# Side-chain swaps in a minibinder for a competence/damage-inducible protein

The target was a competence/damage-inducible protein, possibly a single domain of it. Its site consisted of an exposed strand, with loops and helices on either side.

Target sequence: MRRVGKDELMQREEREENAVGSAAAGVVHSLVQRHETLATVESLTGGLLSASIVEIAGVSGTYRGGLVVYATELKATLAGVPADLLAERGPVDPDVALALAEGGRQRCGADWGLATTGVAGPEPQDGKPVGLVYVAVAGPGGGEVRQLDLDGGRDHVRSAAVVEALRLLAERIHAADEAARDGVGTAGAGRR

The starting 63-residue minibinder: FERIRAKVEPFGEMKRITVYDKDGKFPVAIIIINDEGLSPEEFRKILEHRLEGVDAGVEIMDQ

Predicted complex (target, then binder):
């Protein structure tokens, strides 16, 4: 499905705005309870992720800031992605996404880093199809990346990427809570 | 020598800094800084640190 009807598009957009707000609120509230901080690094989402977070009341004690890096070379110079990795893999890559998340975490002095990179369209990029997106989390227990294969137009791809990035972060925060209560599982799981 | 231009504007309770190409025409990056409790001097130092990876100097444009 490459296109949707006018009414379906309008309803999808309203659901996406609600989902973004709910996911952002959930993450911010969880981090406030943990006394932990977050930084973001965005490419295709263009500031939508940071805007969704800044909108949440009480965020100033939690959100350290972030980066939107449009130019590929700035992923290295501003976000700290190893230049040879970026030259070899290009900007739309799971290892680059992980490096973006870790770079944001380090550069902003946060406990968690959250990154998005991918192809929003309307054209493919560097042989990668529209809708290919990587979202990545870096945190105290290590990192995780998730590949997304999103449908729809540019606005939908960007909004869905924001929601999925926030959901991945929520899952990683929850996993950290589970590990802290168990005590034993965290030590074993984090080493791999 | 080349200089990177940047525009600073409010962004919620924070600051958003748009960094432009050397011609000042196209945004190449955005930096978001949580400047709560910072003096203007402290804010500038943080911004300069975030931009240390960029070889060119930075010129702050009027908002």
């Amino acid at each position: 499905m490459r296109r949707v009807g006018k009414d379906e598009l309008m309803q999808r957009e309203e659901r996406e705005e609600n989902a973004v707000g709910s996911a952002a609120a959930g993450v911010v509230h969880s981090l406030v309870q943990r006394h932990e901080t977050l930084a973001t690094v965005e490419s295709l989402t263009g500031g939508l992720l940071s805007a969704s977070i800044v909108e949440i009341a009480g965020v100033s004690g939690t959100y350290r800031g972030g980066l939107v890096v449009y130019a590929t070379e700035l992923k290295a110079t501003l976000a700290g992605v190893p230049a040879d990795l970026l030259a070899e893999r290009g900007p739309v890559d799971p290892d680059v996404a992980l490096a973006l998340a870790e770079g944001g975490r380090q550069r902003c002095g946060a406990d968690w880093g959250l990154a998005t990179t991918g192809v929003a369209g309307p054209e493919p990029q560097d042989g990668k199809p529209v809708g290919l997106v990587y979202v990545a989390v870096a945190g105290p227990g290590g990192g995780e990346v998730r590949q997304l294969d999103l449908d729809g137009g540019r606005d939908h791809v960007r909004s869905a990427a924001v929601v999925e990035a926030l959901r991945l972060l929520a899952e990683r925060i929850h996993a950290a809570d589970e590990a802290a209560r168990d005590g034993v599982g965290t030590a074993g799981a984090g080493r791999r | 020598f080349e200089r990177i231009r940047a525009k600073v504007e409010p962004f919620g309770e924070m600051k958003r800094i748009t960094v432009y190409d050397k011609d000042g025409k196209f945004p190449v990056a955005i930096i978001i800084i949580n400047d709560e409790g910072l003096s203007p001097e402290e804010f500038r130092k943080i911004l300069e640190h975030r931009l240390e990876g960029v070889d060119a100097g930075v010129e702050i444009m009027d908002q």

The binder's third strand paired with the target's strand, Ile30 making backbone hydrogen bonds with target Val68 and Ile32 with target Gly66. All structures and changes in binding described here were computed predictions, unconfirmed by measurement.

Each trial made one or more swaps in the running best and was compared with it. Swapped residues always belong to the binder.

## Trial 1: I32N

Besides its backbone pairing, Ile32 packed against target Gly65 and Gly66. With asparagine there, the design scored far below the start, and no reliable binding pose emerged. Glycines leave backbone exposed for a neighbouring side chain to cover, a job probably ill suited to a polar amide.

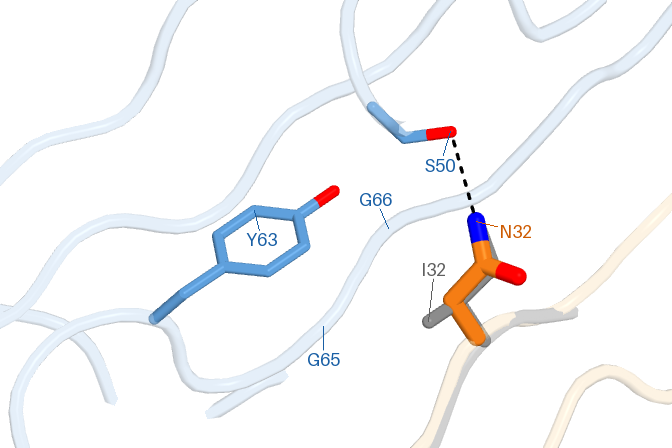
I32N near target Ser50, Tyr63, Gly65 and Gly66, with the old side chain gray, the new one orange and target residues blue. In every panel, a dashed line is a polar contact in that particular model; only those that persist from model to model count as bonds in the text.

## Trial 2: I32V/R50E

Valine trimmed a carbon from Ile32, over the target's glycines. Glutamate replaced helical Arg50, which hydrogen-bonded to the backbone of target Arg107 and touched Cys108. The pair came out behind in the prediction, with an uncertain pose. Lost packing, the reversed charge or both could have been responsible.

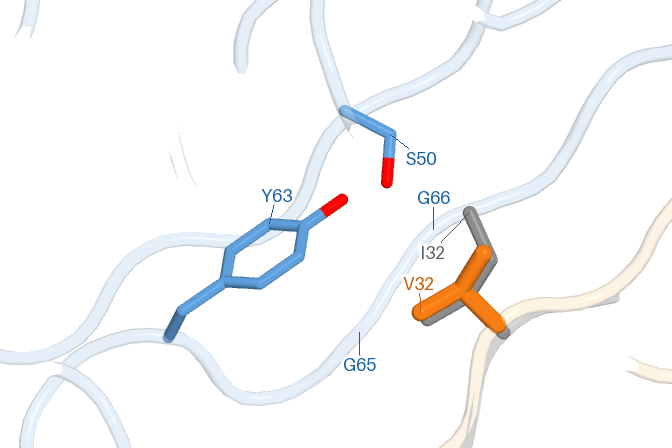
I32V beside target Ser50, Tyr63, Gly65 and Gly66.

## Trial 3: I32N/N34R

The asparagine swap over the glycines returned alongside arginine at loop residue Asn34, which hydrogen-bonded to the backbone of target Ser60 and Tyr63 and packed on Arg64. This variant scored far below the running best and could not be placed confidently. I32N had done that alone, so the arginine's effect remained unknown.

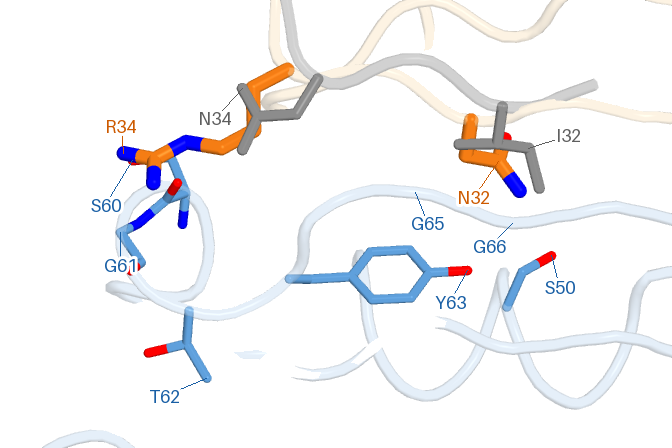
I32N/N34R overlaid on the earlier pose, near target Ser60, Tyr63, Gly65 and Gly66.

## Trial 4: R50L

Leucine took the place of Arg50, the helix's link to target Arg107 and Cys108. The design scored about level with the running best and was not kept. Leu50 packed on Arg107 without the hydrogen bond, while binder Met14 picked up target Val59. The original charge appeared dispensable, perhaps because packing compensated.

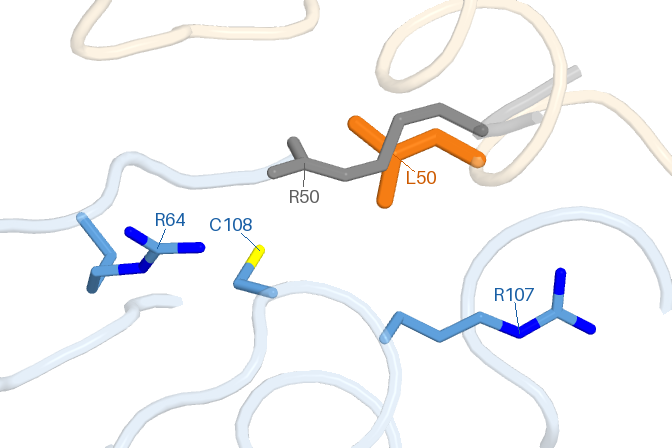
R50L with target Arg64, Arg107 and Cys108.

## Trial 5: P27Q/I32A

Loop residue Pro27, which only grazed target Tyr70, became glutamine, and Ile32 over the glycines became alanine. In the prediction this came out far behind, without a dependable pose. A methyl group would cover little of the glycine patch, though removing proline might also have loosened the loop.

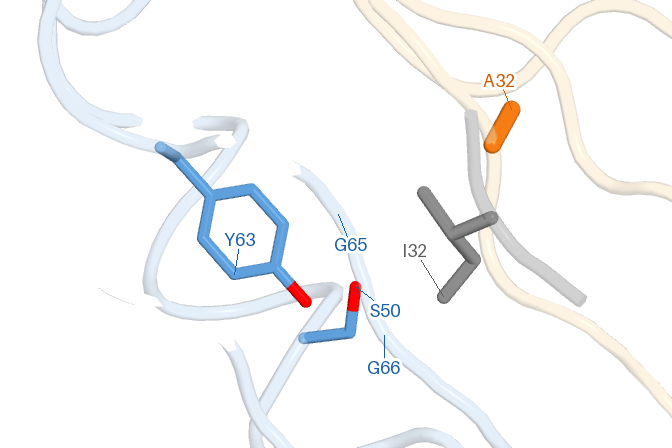
I32A near target Ser50, Tyr63, Gly65 and Gly66.

## Trial 6: I31N

Ile31, in the middle of the pairing strand, rested on target Leu67. Asparagine there scored far below the running best, and the pose became uncertain. The swap probably cost both a hydrophobic contact and a branched residue that favors strand geometry.

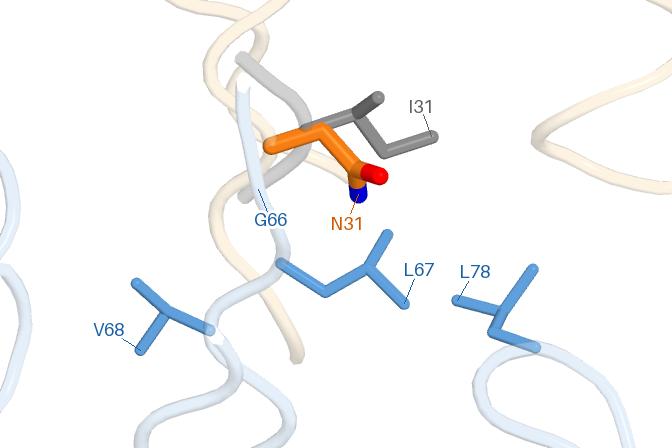
I31N overlaid on the earlier pose, with target Gly66, Leu67, Val68 and Leu78.

## Trial 7: A29S

Serine added a hydroxyl to strand residue Ala29, which lightly brushed target Val68, Tyr70, Leu74 and Leu78. The design came out far behind in the prediction, with no convincing pose. Such faint contacts hardly explain the drop, although a hydroxyl may have been costly to bury in these nonpolar surroundings.

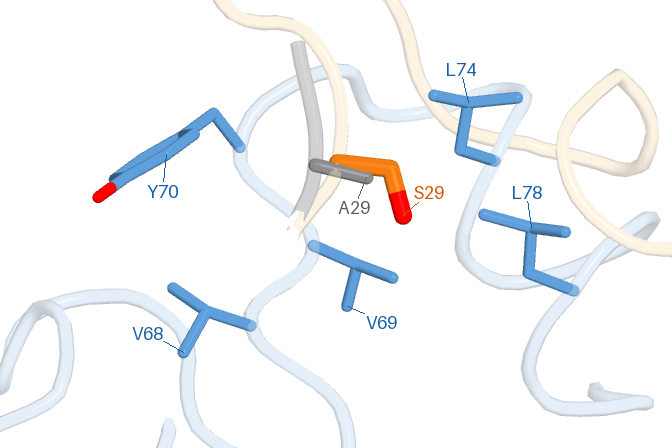
A29S overlaid on the earlier pose, among target Val68, Tyr70, Leu74 and Leu78.

## Trial 8: M14S/I32L

Met14, on the second strand, packed against target Tyr63 and became serine. Ile32, over the glycines, became its isomer leucine. Together they scored far below the running best and gave no trustworthy pose. Serine presumably fell short of the tyrosine, and leucine branches differently from isoleucine, but the effects could not be separated.

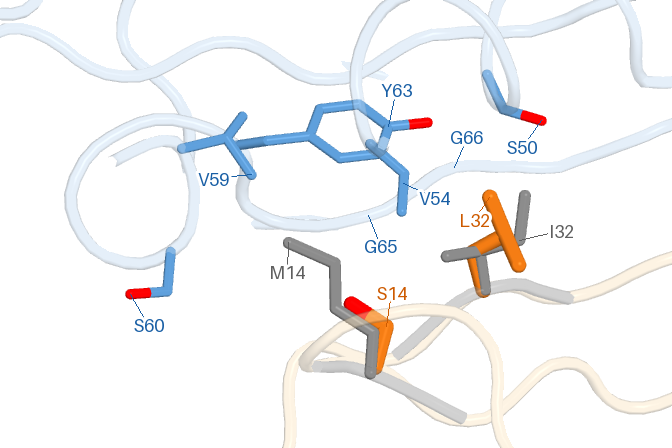
M14S/I32L overlaid on the earlier pose, near target Val59, Tyr63, Gly65 and Gly66.

## Trial 9: L51Y

Tyrosine replaced the binder's helical Leu51, which made only glancing contact with target Leu78. The prediction put the variant far behind, its placement unresolved. That slight contact offered little explanation; the larger ring may have disturbed the binder's own packing.

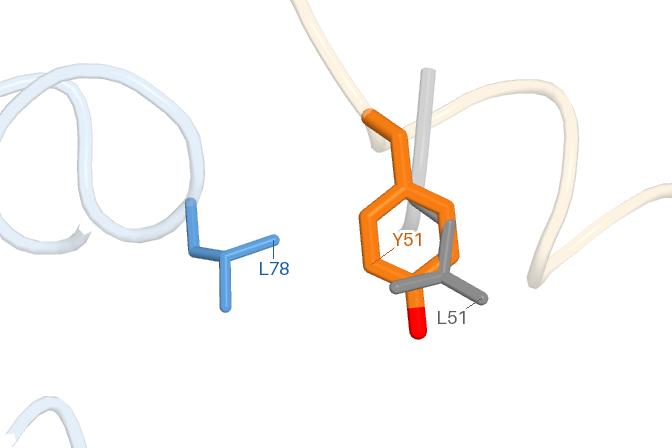
L51Y next to target Leu78.

## Trial 10: F11S/E13T

Phe11, on the first strand, lay against target Ser50, Ala51 and Val54, while loop residue Glu13 hydrogen-bonded to target Ser60. With serine and threonine in their places, the design scored far below the running best. No firm pose was found. Both side chains were shorter, so either might have lost its reach to the target.

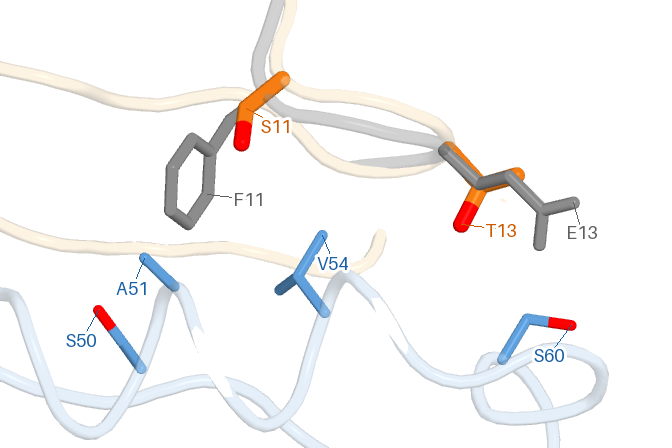
F11S/E13T overlaid on the earlier pose, with target Ser50, Ala51, Val54 and Ser60.

## Trial 11: I32S/R50E

Serine replaced Ile32 over the glycines, and glutamate again replaced Arg50 beside target Arg107 and Cys108. This combination came out far behind in the prediction and lacked a reliable pose. The drop exceeded that of I32V/R50E, suggesting that serine was a poorer cover for the glycines than nonpolar valine.

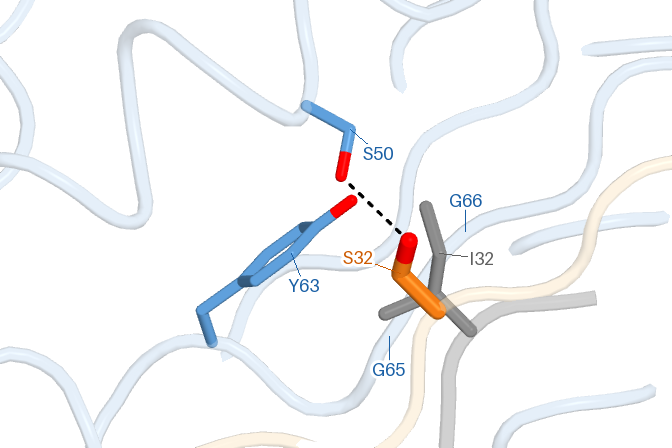
I32S beside target Ser50, Tyr63, Gly65 and Gly66.

## Trial 12: G57A/D62N

Gly57 and Asp62 sat in the binder's helix, neither in steady contact with the target. Swapped to alanine and asparagine, they gave a design that scored above the start and became the running best, carrying both swaps forward.

Neither new residue held a steady contact either, so the interface did not explain the gain. Alanine favors helices more than glycine does, and asparagine removed a negative charge; either might have helped.

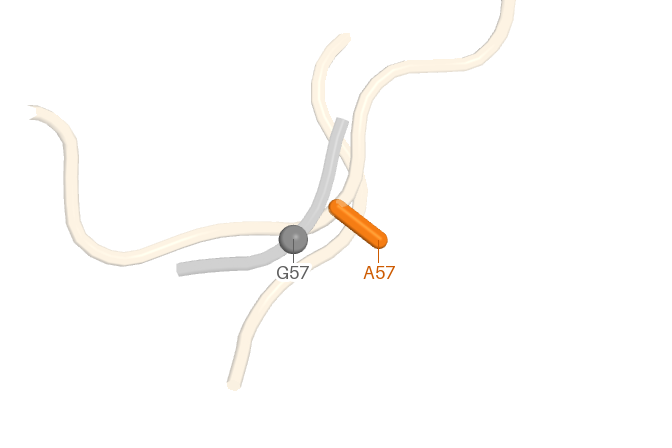
G57A, with no target residue close enough to be drawn.

## Trial 13: A29Y/N34W

Aromatic rings replaced Ala29, which skimmed target Val68, Tyr70, Leu74 and Leu78, and Asn34, which bonded to the backbone of target Ser60 and Tyr63. The variant scored far below the running best, with no confident placement. Crowding at either position was plausible, and tryptophan could not reproduce the amide's hydrogen bonding.

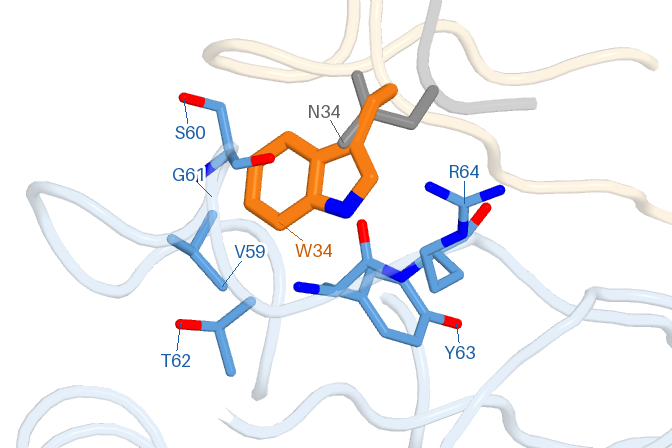
N34W overlaid on the earlier pose, near target Ser60, Tyr63 and Arg64.

## Trial 14: F11W/I30E

Tryptophan replaced Phe11 against target Ser50, Ala51 and Val54. Glutamate replaced Ile30, which paired with target Val68 and packed on it and Tyr70. The design came out behind in the prediction.

Both new residues kept the old contacts, and Glu30 added a hydrogen bond to Tyr70, so no lost contact accounted for the result. Partly burying a charge may have cost more than the bond returned, or tryptophan may have fitted less comfortably.

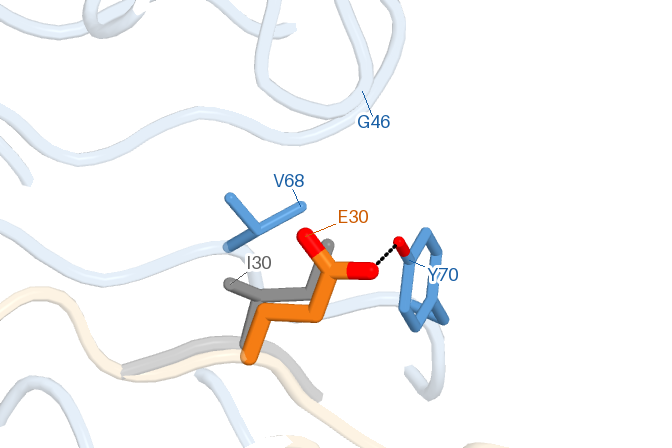
I30E with target Gly46, Val68 and Tyr70.

## Trial 15: F11L/M14I

Phe11, on target Ser50, Ala51 and Val54, became leucine. Met14, now touching target Val59 as well as Tyr63, became isoleucine. The pair scored far below the running best, and its pose was unclear. Both replacements were hydrophobic, which suggested that shape or reach mattered at one or both positions.

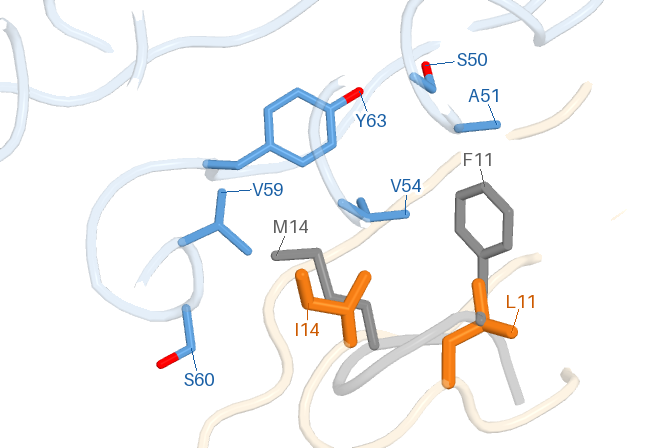
F11L/M14I near target Ser50, Ala51, Val54, Val59 and Tyr63.

## Trial 16: N34Q

Glutamine added one carbon to Asn34, which bonded to the backbone of target Ser60 and Tyr63 and packed on Arg64. In the prediction, it came out behind.

Gln34 kept those contacts and added a hydrogen bond to Arg64, while binder Glu13 gained contacts with target Gly58 and Val59. However, binder Glu36 lost its bond to target Ser60, and binder Arg50 left target Cys108. The longer side chain may have nudged the binder into a less favorable position.

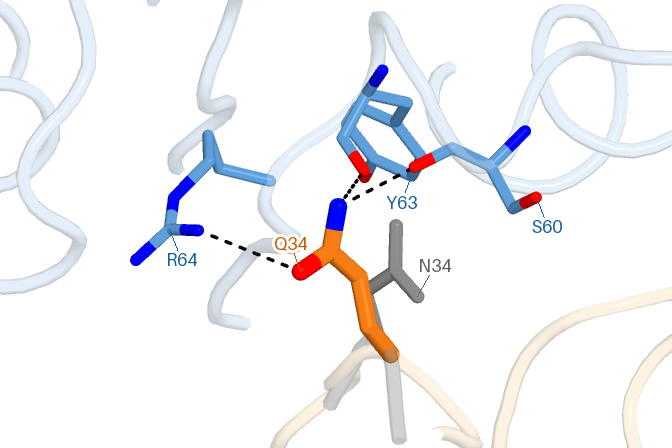
N34Q with target Ser60, Tyr63 and Arg64.

## Trial 17: A29L

Leucine put a larger hydrophobic group at Ala29, in light contact with target Val68, Tyr70, Leu74 and Leu78. It scored far below the running best, with no dependable pose. Taken with the serine result, this suggested a tight space with room for little beyond a methyl group.

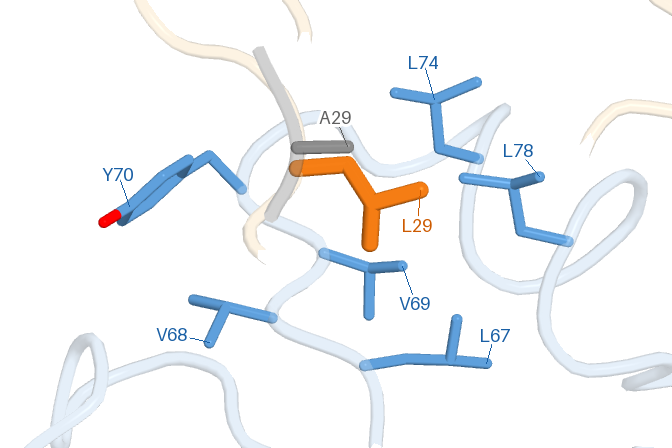
A29L overlaid on the earlier pose, among target Val68, Tyr70, Leu74 and Leu78.

## Trial 18: R50H

Histidine replaced Arg50, which in the running best only packed on target Cys108. The design came out far ahead in the prediction, and the swap was kept.

His50 both packed on target Arg107 and hydrogen-bonded to it. Elsewhere, binder His49 packed on Arg107, Ala29 settled against target Leu74, and the backbone of Gly53 bonded to target Thr77. A compact, usually neutral ring that can hydrogen-bond plausibly suited the neighbouring arginine and let the helix sit closer. Leucine, in the earlier background, had offered packing alone.

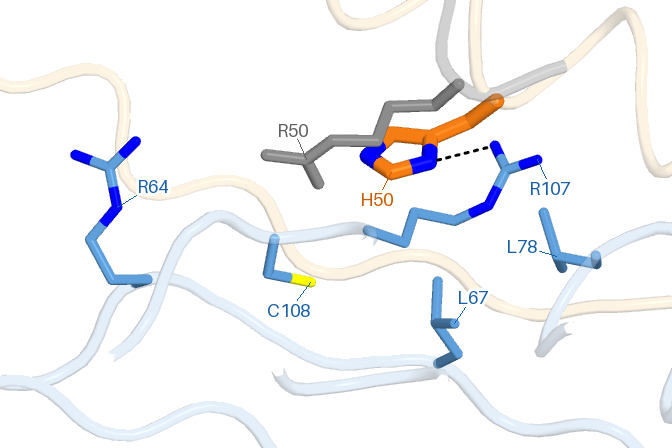
R50H near target Arg64, Leu78, Arg107 and Cys108.

## The final design

The overall best carried R50H, G57A and D62N. It scored far above the start, with a confidently predicted interface.

Final sequence: FERIRAKVEPFGEMKRITVYDKDGKFPVAIIIINDEGLSPEEFRKILEHHLEGVDAAVEIMNQ

Its helix now lay along the target. Binder Val54 packed on target Leu74 and Leu78, and Ala56 on Thr77. Ala57, without steady contacts when introduced, touched target Glu73 and Leu74, while binder Ile60 and Met61 also reached Glu73.

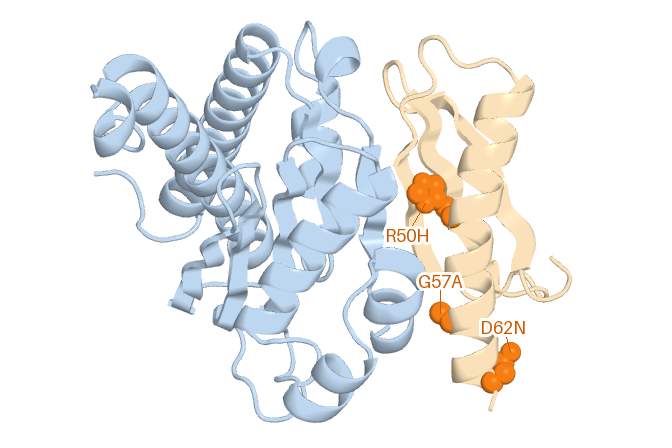
The final complex, with the target pale blue, the binder pale orange and side chains that differ from the start as orange spheres.

## What this target wants

The predictions favored a binder strand paired with target Gly66 and Val68, carrying nonpolar side chains: alanine at 29 and isoleucine at 30, 31 and 32. The clearest warnings were against enlarging Ala29 or putting asparagine at 31 or 32. Every variant that replaced Ile32 fell behind, though most carried another swap.

Around that strand, they favored keeping binder Phe11 on target Ser50, Ala51 and Val54, and Met14 on Val59 and Tyr63, although these were tested only in pairs of swaps. At binder position 34, a short amide reaching the backbone of target Ser60 and Tyr63 was preferred to a longer one.

In the binder's helix, the predictions favored histidine at 50 facing target Arg107, leucine over tyrosine at 51, and Ala57 together with Asn62. They gave no support to adding bulk indiscriminately or to chasing an extra hydrogen bond at the expense of the existing fit.